Engineer: The target is the putative pterin-4-alpha-carbinolamine dehydratase, and the binder is a nanobody. Each chain is numbered sequentially.
Target sequence: MAALLNDAEIEERLGDLTGWTRQGNEIRKTFQLPSFPSAIAFVVNVAFLAEAAGHHPDIDIRWRKVTLSLSTHDAGGLTGKDFDLAAQIDEII
Starting binder sequence: QVQLQESGGGLVQAGGSLRLSCAASGSLFGILGMGWYRQAPGKQRELVAAINFGDDTMYANSVKGRFTISRDNAANTVYLQMNSLKPEDTAVYYCNVLKLEPGFRLVFYWGQGTQVTVSS

Predicted complex (target, then binder):
């Protein structure tokens, strides 16, 4: 089980990412893709990364906008898994 | 409802090449993408390469420039061409597919794995 990060660790990890924001026990980012099919294709790529990590985001698709939310629910907050997957997802685009 | 058959694994010397194949059969409507993963003993499984329905490809940084994922839609087969192999590429390689099933379920189906061993 991954260890919970404290507030200082979370802020440090957020500083290393671009466009991710903290909302309580989640981090969240909205991606805008060039078209609806591209948004769906992006979500498919996110699924492959998430499956490898054993860690899966909440995914909201509104036409060309995809909002990803990451949290480690069984730990009750944010862990390194959330930030590691966020970094990998940023590399898709 | 999807069956995956991997082939092409084996023992190869460093610097060599292998081509992995993964043939999909069964109920193939709704496949959104295909991928290759690997897991070495004592290590976490990692994504090696994936290709989605839009032909967008992804590669792990450790294999970029050496490995190429491709697919043949007529044969329902995904390939992984592995060039310039290194001992650190030694792992069991698994293919999978992401399929949309009835009831709006996204399901990964996995192959059984094929061993790749790269000797120095």
């Amino acid at each position: 089980m991954a260890a919970l990060l404290n507030d200082a660790e979370i802020e440090e990890r957020l500083g290393d990412l671009t466009g991710w924001t903290r909302q309580g026990n989640e981090i969240r980012k909205t991606f805008q893709l060039p078209s609806f099919p591209s948004a769906i294709a992006f979500v498919v790529n996110v699924a492959f990364l998430a499956e490898a990590a054993g860690h899966h985001p909440d995914i909201d698709i509104r036409w060309r906008k995809v909002t990803l939310s990451l949290s480690t629910h069984d730990a009750g907050g944010l862990t390194g898994k959330d930030f590691d997957l966020a970094a990998q997802i940023d590399e898709i685009i | 409802q999807v069956q995956l058959q991997e082939s092409g694994g084996g023992l190869v010397q460093a610097g060599g090449s292998l081509r992995l194949s993964c043939a999909a059969s069964g109920s193939l409507f709704g496949i959104l993408g295909m991928g290759w993963y690997r897991q070495a003993p004592g290590k976490q499984r990692e994504l090696v390469a994936a290709i989605n329905f839009g032909d967008d490809t992804m590669y792990a940084n450790s294999v970029k420039g050496r490995f190429t994922i491709s697919r043949d839609n007529a044969a329902n087969t995904v390939y992984l061409q592995m060039n310039s192999l290194k001992p650190e590429d030694t792992a069991v390689y698994y293919c999978n597919v992401l399929k949309l099933e009835p009831g709006f379920r996204l399901v990964f189906y996995w192959g059984q794995g094929t061993q790749v061993t790269v000797s120095s």

Analyst: Every structure and binding effect discussed here is computed, not measured, and would need experiments to confirm it.

Engineer: I've been asked to check the first mutant, L98Y + V107T, both substitutions in the CDR3 loop. Is it a better binder than the starting design?

Analyst: Yes, it's predicted to be the better binder. L98 rests against the target's F48, and Y98 covers both A47 and F48. Position 107 has no lasting contact with the target before or after. The broader aromatic side chain may simply cover more of this hydrophobic surface, though the two substitutions aren't separated. The mutant becomes the incumbent, carrying Y98 and T107 forward.

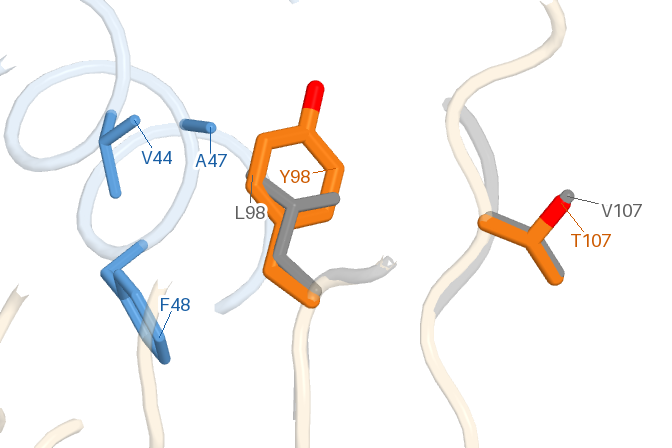
L98Y + V107T in close-up, with the old side chains gray, the new ones orange and the target's V44, A47 and F48 blue. The close-ups each come from a single predicted structure, whose polar contacts are dashed; a bond that most other predictions lack is treated as absent in the text.

Engineer: Next is L32I + G33T + A50I. Positions 32 and 33 are in CDR1, and 50 is in CDR2. How would you classify its effect on interface affinity: enhancing, neutral or detrimental?

Analyst: Detrimental, by a wide margin in the predictions. In the incumbent, L32 sits on the target's V44, A50 lies against F48, and G33 only grazes F48. The model can't place the mutant reliably, so its new contacts can't be read. One possible reason is size: G33T and A50I both put bulkier side chains beside F48. The incumbent stays.

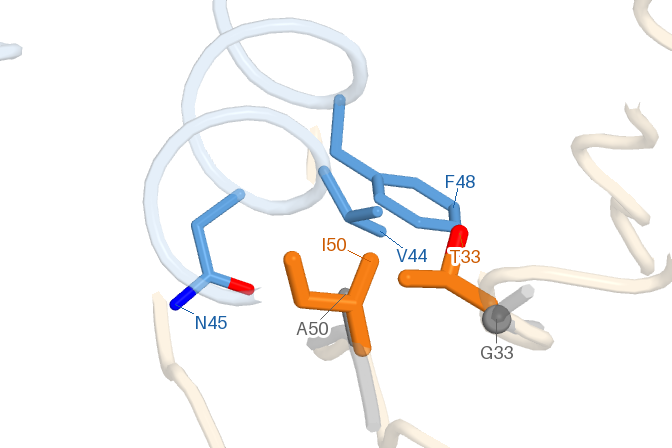
A50I and G33T, with the mutant laid onto the earlier design's pose, near the target's V44, N45 and F48.

Engineer: What does A50D + Y98T do to binding? That's one substitution in CDR2 and one in CDR3.

Analyst: It's predicted to weaken binding greatly. A50 and Y98 both meet the target's F48, and Y98 also covers A47. No dependable pose emerges for the mutant. A likely problem is that D50 brings a negative charge to a hydrophobic contact, while T98 gives up the aromatic ring. Which matters more can't be told, and the incumbent is unchanged.

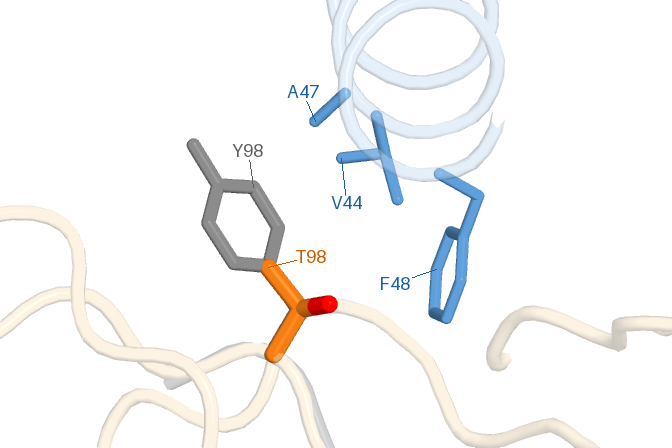
Y98T, with the mutant laid onto the earlier design's pose, near the target's V44, A47 and F48.

Engineer: The next mutant is L32A + G35R + N96D, with two substitutions in CDR1 and one in CDR3. Does it bind better than the incumbent?

Analyst: No, it's predicted to be a far poorer binder. L32 is the main contact of the three, resting on the target's V44; G35 and N96 only skim F48. The mutant's placement is too uncertain to show what replaces those contacts. I'd suspect G35R, since it puts a large, charged side chain where glycine leaves room beside F48, but this mutant doesn't isolate it. The incumbent holds.

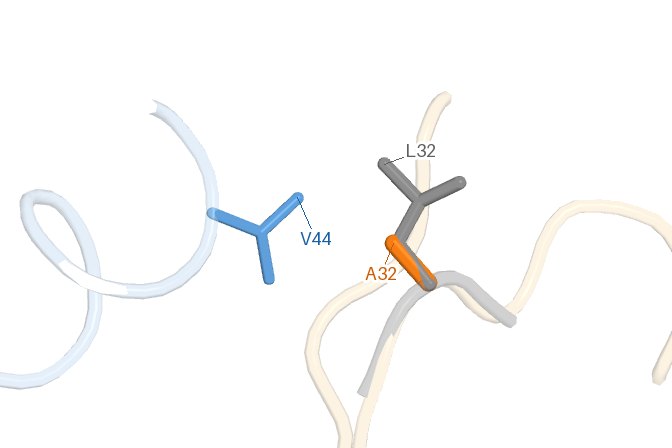
L32A, with the mutant laid onto the earlier design's pose, near the target's V44.

Engineer: Classify F53I + M58I + F108K for me: enhancing, neutral or detrimental? The first two are in CDR2 and the third is in CDR3.

Analyst: Detrimental, and the predicted loss is large. All three positions carry real contacts in the incumbent: F53 covers the target's I40, A41 and V44; M58 meets N45 and I92; F108 spans A47, F48 and E51. The mutant has no trustworthy pose. F108K probably hurts by setting a charged side chain against A47 and F48, but the other two substitutions may contribute. The incumbent remains.

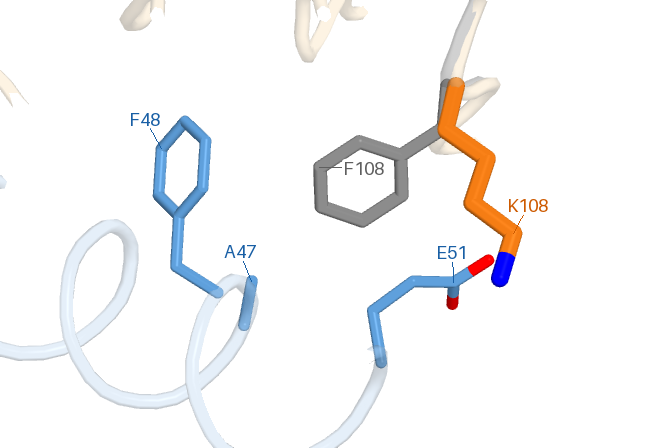
F108K, with the mutant laid onto the earlier design's pose, near the target's A47, F48 and E51.

Engineer: What does G54L + D56E + M58L do to binding? All three substitutions are in CDR2.

Analyst: It's predicted to strengthen binding. G54 has no lasting contact, whereas L54 reaches the target's P37 and A41. E56, like D56, makes only marginal contact, now near A41 as well as N45. At position 58, leucine keeps methionine's contact with N45 and exchanges I92 for L49. The added hydrophobic contact from L54 is a plausible source of the gain, but the three substitutions are untested apart. This mutant is the new incumbent, with L54, E56 and L58 joining Y98 and T107.

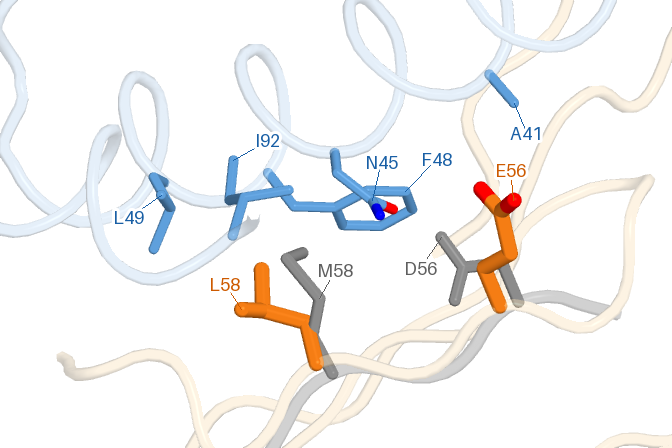
M58L and D56E near the target's A41, N45, F48, L49 and I92.

Engineer: Now L32F + Y98L, one substitution in CDR1 and one in CDR3. The second restores the starting residue. Is this mutant a better binder than the incumbent?

Analyst: Yes, the predictions make it the better binder. L32 touches the target's V44, and F32 extends that contact to I40. L98 keeps Y98's contacts with V44 and F48 but loses A47. The larger aromatic side chain at 32 may offset the smaller one at 98, though only the pair was tested. It takes over as the incumbent, with F32 and L98 in place.

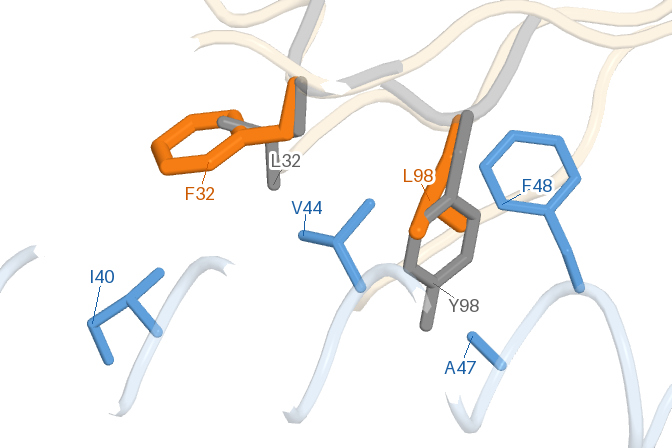
Y98L and L32F near the target's I40, V44, A47 and F48.

Engineer: How would you classify N52I + L58I, both in CDR2: enhancing, neutral or detrimental?

Analyst: Detrimental, with a large predicted loss. N52 lies against the target's V44 and hydrogen-bonds to N45, while L58 covers N45 and L49. The mutant can't be placed with confidence. Isoleucine's side chain can't form a hydrogen bond, so N52I should cost the link to N45. L58I changes only the shape of a hydrophobic side chain, and its share of the loss is unknown. The incumbent stands.

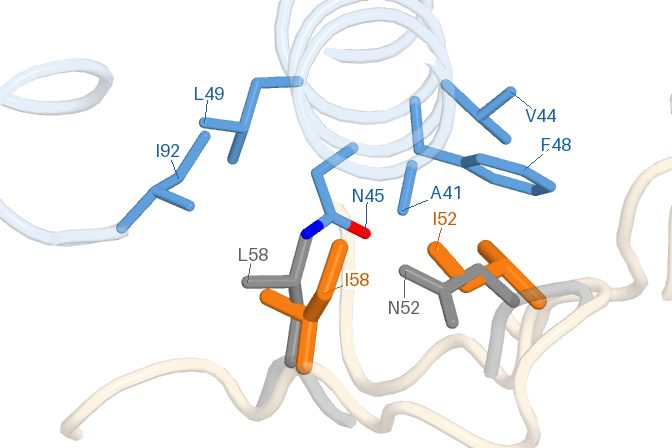
N52I and L58I near the target's A41, V44, N45, F48, L49 and I92.

Engineer: What does I31V + L54N do to binding? Position 31 is in CDR1 and 54 is in CDR2.

Analyst: It's predicted to weaken binding severely. Yet the contacts hardly change: position 31 has no lasting contact in either version, and N54 still rests on the target's A41 as L54 does. Asparagine is more polar than leucine and so may suit that hydrophobic spot less well, but the contacts don't explain so large a drop. The incumbent is kept.

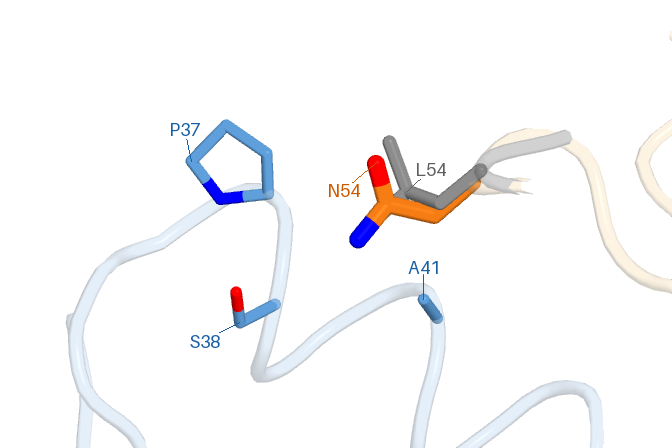
L54N near the target's P37, S38 and A41.

Engineer: I need a verdict on L58I + L106N + F108V, with one substitution in CDR2 and two in CDR3. Is it better than the incumbent?

Analyst: No, it's predicted to be a much poorer binder. L58 covers the target's N45 and L49, and F108 covers A47, F48 and E51; L106 has no lasting contact. The model gives no reliable position for the mutant. F108V swaps a large aromatic side chain for a small one, which probably leaves part of that surface uncovered. The substitutions can't be judged singly, and the incumbent carries on.

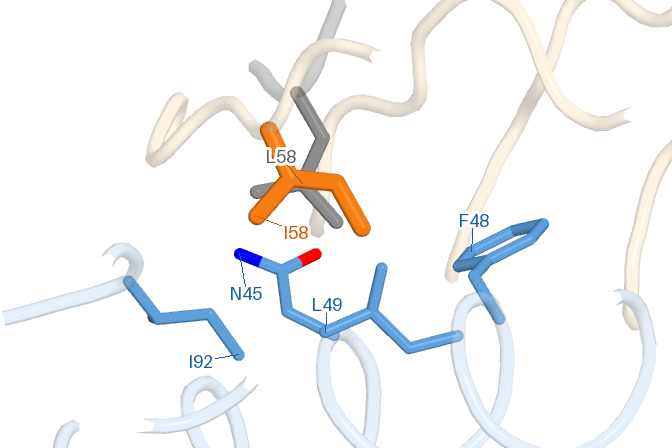
L58I near the target's N45, F48, L49 and I92.

Engineer: Classify F32H + F53Y + F108H, which changes one phenylalanine in each CDR: enhancing, neutral or detrimental?

Analyst: Detrimental, again by a large predicted margin. The binder also settles in a different pose. F32 had covered the target's I40 and V44, F53 had met I40 and A41, and F108 had spanned A47, F48 and E51. Now H32 hydrogen-bonds to S35 and rests on P37, Y53 only brushes S35 and P37, and H108 meets I93. Adding polar groups at three hydrophobic contacts may favor the shift. The incumbent stays in place.

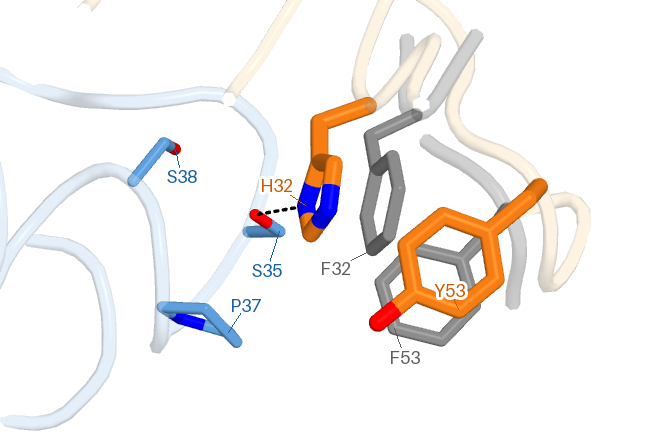
F32H and F53Y, with the old binder laid onto the new pose, near the target's S35, P37 and S38.

Engineer: What does F32Y + G35S do to binding? Both substitutions are in CDR1.

Analyst: Binding is predicted to weaken greatly. F32 rests on the target's I40 and V44, but Y32 merely grazes V44. S35 makes fuller contact with F48 than G35 does. Elsewhere, L54 gains P37, while N52 loses its hydrogen bond to N45, L58 loses N45, and W110, in the framework, loses E51. The extra bulk at 35 may disturb the fit around F48, though F32Y could also be responsible. The incumbent is retained.

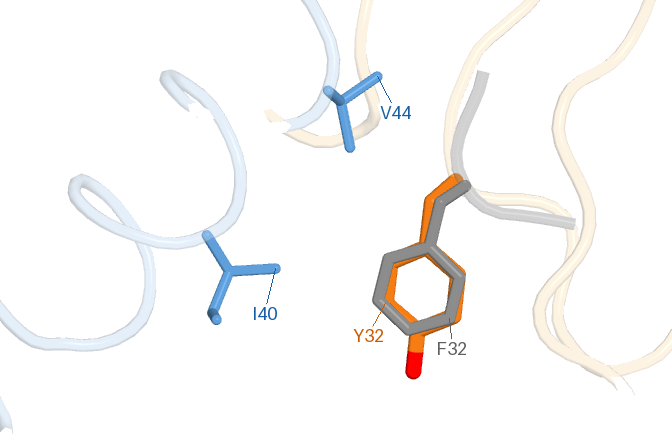
F32Y near the target's I40 and V44.

Engineer: A colleague wants to know about L98I + F108L, two substitutions in CDR3. Is the mutant a better binder than the incumbent?

Analyst: No, it's predicted to be far poorer. I98 keeps L98's contact with the target's F48 but exchanges V44 for A47. F108 covers A47, F48 and E51, whereas L108 keeps only E51. The smaller, non-aromatic side chain at 108 probably covers too little hydrophobic surface, although L98I isn't cleared. The incumbent is unchanged.

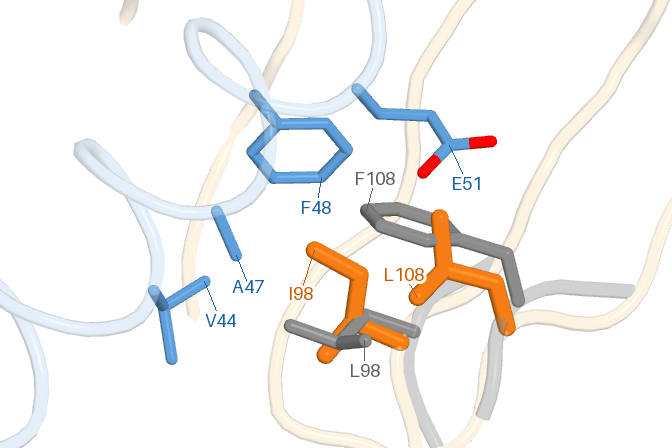
L98I and F108L near the target's V44, A47, F48 and E51.

Engineer: Take M34F + L106G, with one substitution in CDR1 and one in CDR3. Enhancing, neutral or detrimental?

Analyst: Detrimental, with a large loss predicted. Neither position shows a direct change: 34 only skims the target's F48 in both versions, and 106 has no lasting contact. The differences are among their neighbors. N52 now lies against N45, L54 reaches P37 and L58 reaches I92, while F32 loses I40, L98 loses V44 and W110 loses E51. That mix of gains and losses doesn't clearly account for the result. The incumbent stays.

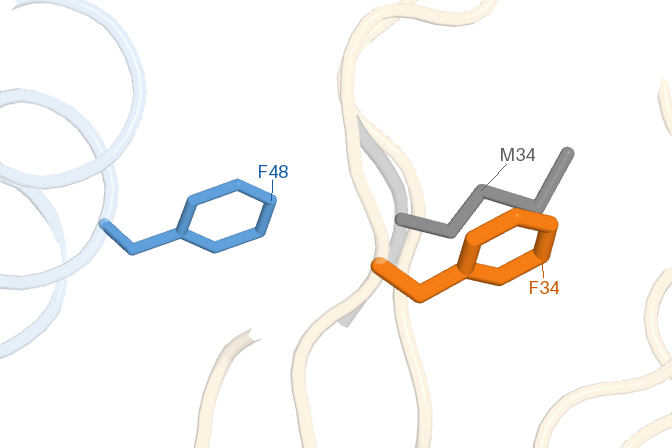
M34F near the target's F48.

Engineer: What does F32I + L58Q do to binding? The substitutions are in CDR1 and CDR2.

Analyst: Nothing notable; binding is predicted to hold about steady. I32 keeps the contact with the target's V44 but loses I40. Q58 still rests on N45 and gives up L49, while its side chain gains a hydrogen bond to N45's backbone. That polar contact may make up for the lost hydrophobic one. With no clear gain, neither substitution is carried forward.

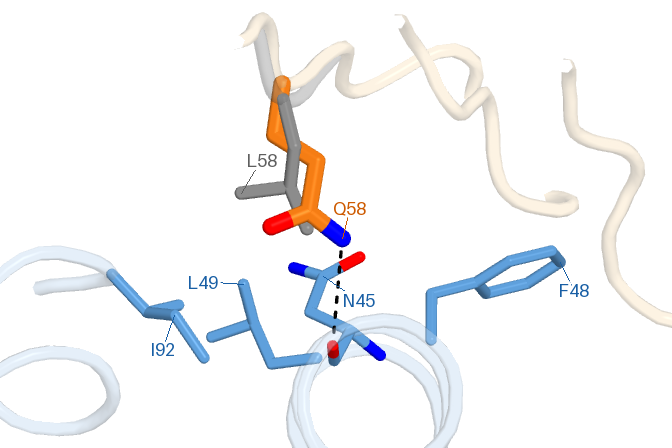
L58Q near the target's N45, F48, L49 and I92.

Engineer: Next is G35D + L98G + L106I, one substitution in CDR1 and two in CDR3. Is this a better binder than the incumbent?

Analyst: No, the predictions make it a far poorer one. G35 lightly touches the target's F48, L98 rests on V44 and F48, and L106 has no lasting contact. The mutant's pose is too uncertain to interpret. G35D places a charge near F48 and L98G removes a hydrophobic side chain, so either could plausibly do the damage. The incumbent remains.

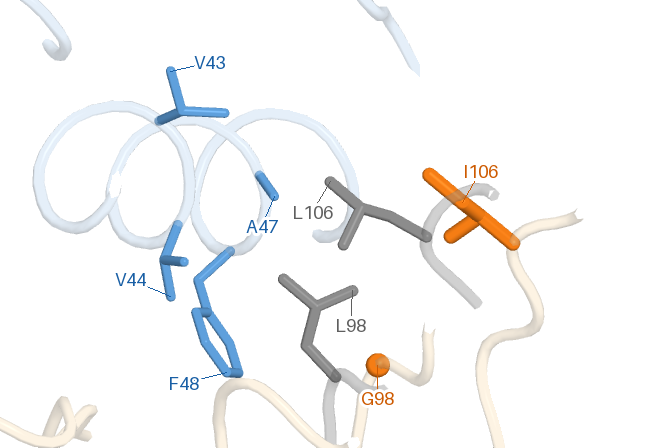
L106I and L98G, with the mutant laid onto the earlier design's pose, near the target's V43, V44, A47 and F48.

Engineer: And F32A + L106V, in CDR1 and CDR3: enhancing, neutral or detrimental?

Analyst: Neutral, as predicted. A32 only grazes the target's V44, where F32 covers both I40 and V44. Position 106 still has no lasting contact. F104, also in CDR3, now reaches I40 and I61, and this new hydrophobic contact may compensate for the smaller side chain at 32. The incumbent isn't replaced.

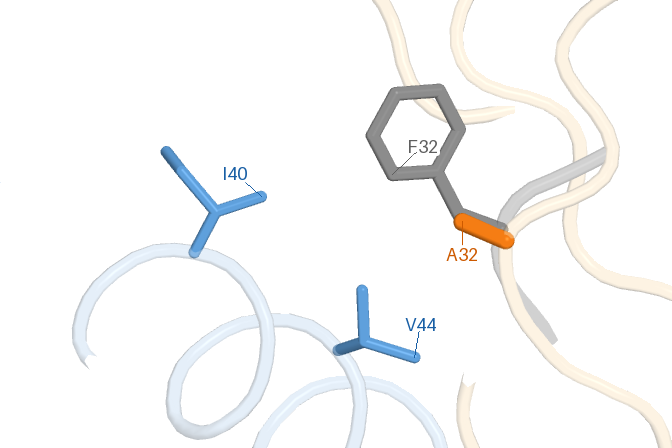
F32A near the target's I40 and V44.

Engineer: Which design is the overall best, then?

Analyst: The L32F + Y98L mutant, which is predicted to bind far better than the start. Its net substitutions are L32F, G54L, D56E, M58L and V107T, with L98 back as it began.
Final binder sequence: QVQLQESGGGLVQAGGSLRLSCAASGSLFGIFGMGWYRQAPGKQRELVAAINFLDETLYANSVKGRFTISRDNAANTVYLQMNSLKPEDTAVYYCNVLKLEPGFRLTFYWGQGTQVTVSS

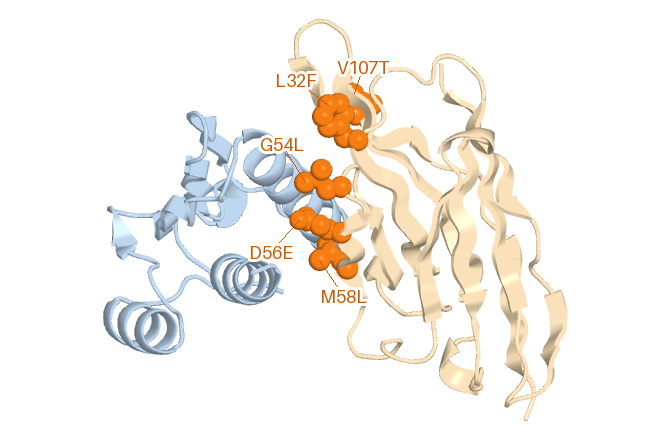
The whole final complex, with the target pale blue, the binder pale orange and the side chains that differ from the start shown as orange spheres.

Engineer: What does this target want from a binder?

Analyst: The predictions favor a mostly hydrophobic surface laid over the target's helices, from I40 and A41 through V44 and A47 to F48 and L49.

F108 looks central. Lysine, valine, histidine and leucine there all come with large losses, though always alongside other substitutions, so a large aromatic side chain is the safest choice. Position 98 favors leucine or tyrosine; threonine, isoleucine and glycine appear only in much weaker mutants. F53 is best kept, since isoleucine and tyrosine fare no better in company.

Near F48, small residues seem to matter. Keep A50, G33 and G35: every larger replacement tried there, charged or not, belongs to a mutant with a large predicted loss.

In CDR2, N52 suits its polar contact with N45. Leucine is favored at 54 and 58. Glutamine at 58 is tolerated in the one pair that tests it, while isoleucine there appears only in losing mutants.

Position 32 is more forgiving. Phenylalanine is in the best design, and isoleucine and alanine each hold steady in a pair, but tyrosine and histidine sit in losing mutants. Framework residues Y37, L47 and W110 also contribute contacts and were never varied, so their importance is untested.

Above all, avoid placing charge or extra bulk against F48, or shrinking the aromatic side chain at 108. Because every mutant combines substitutions, these are leanings, not isolated effects.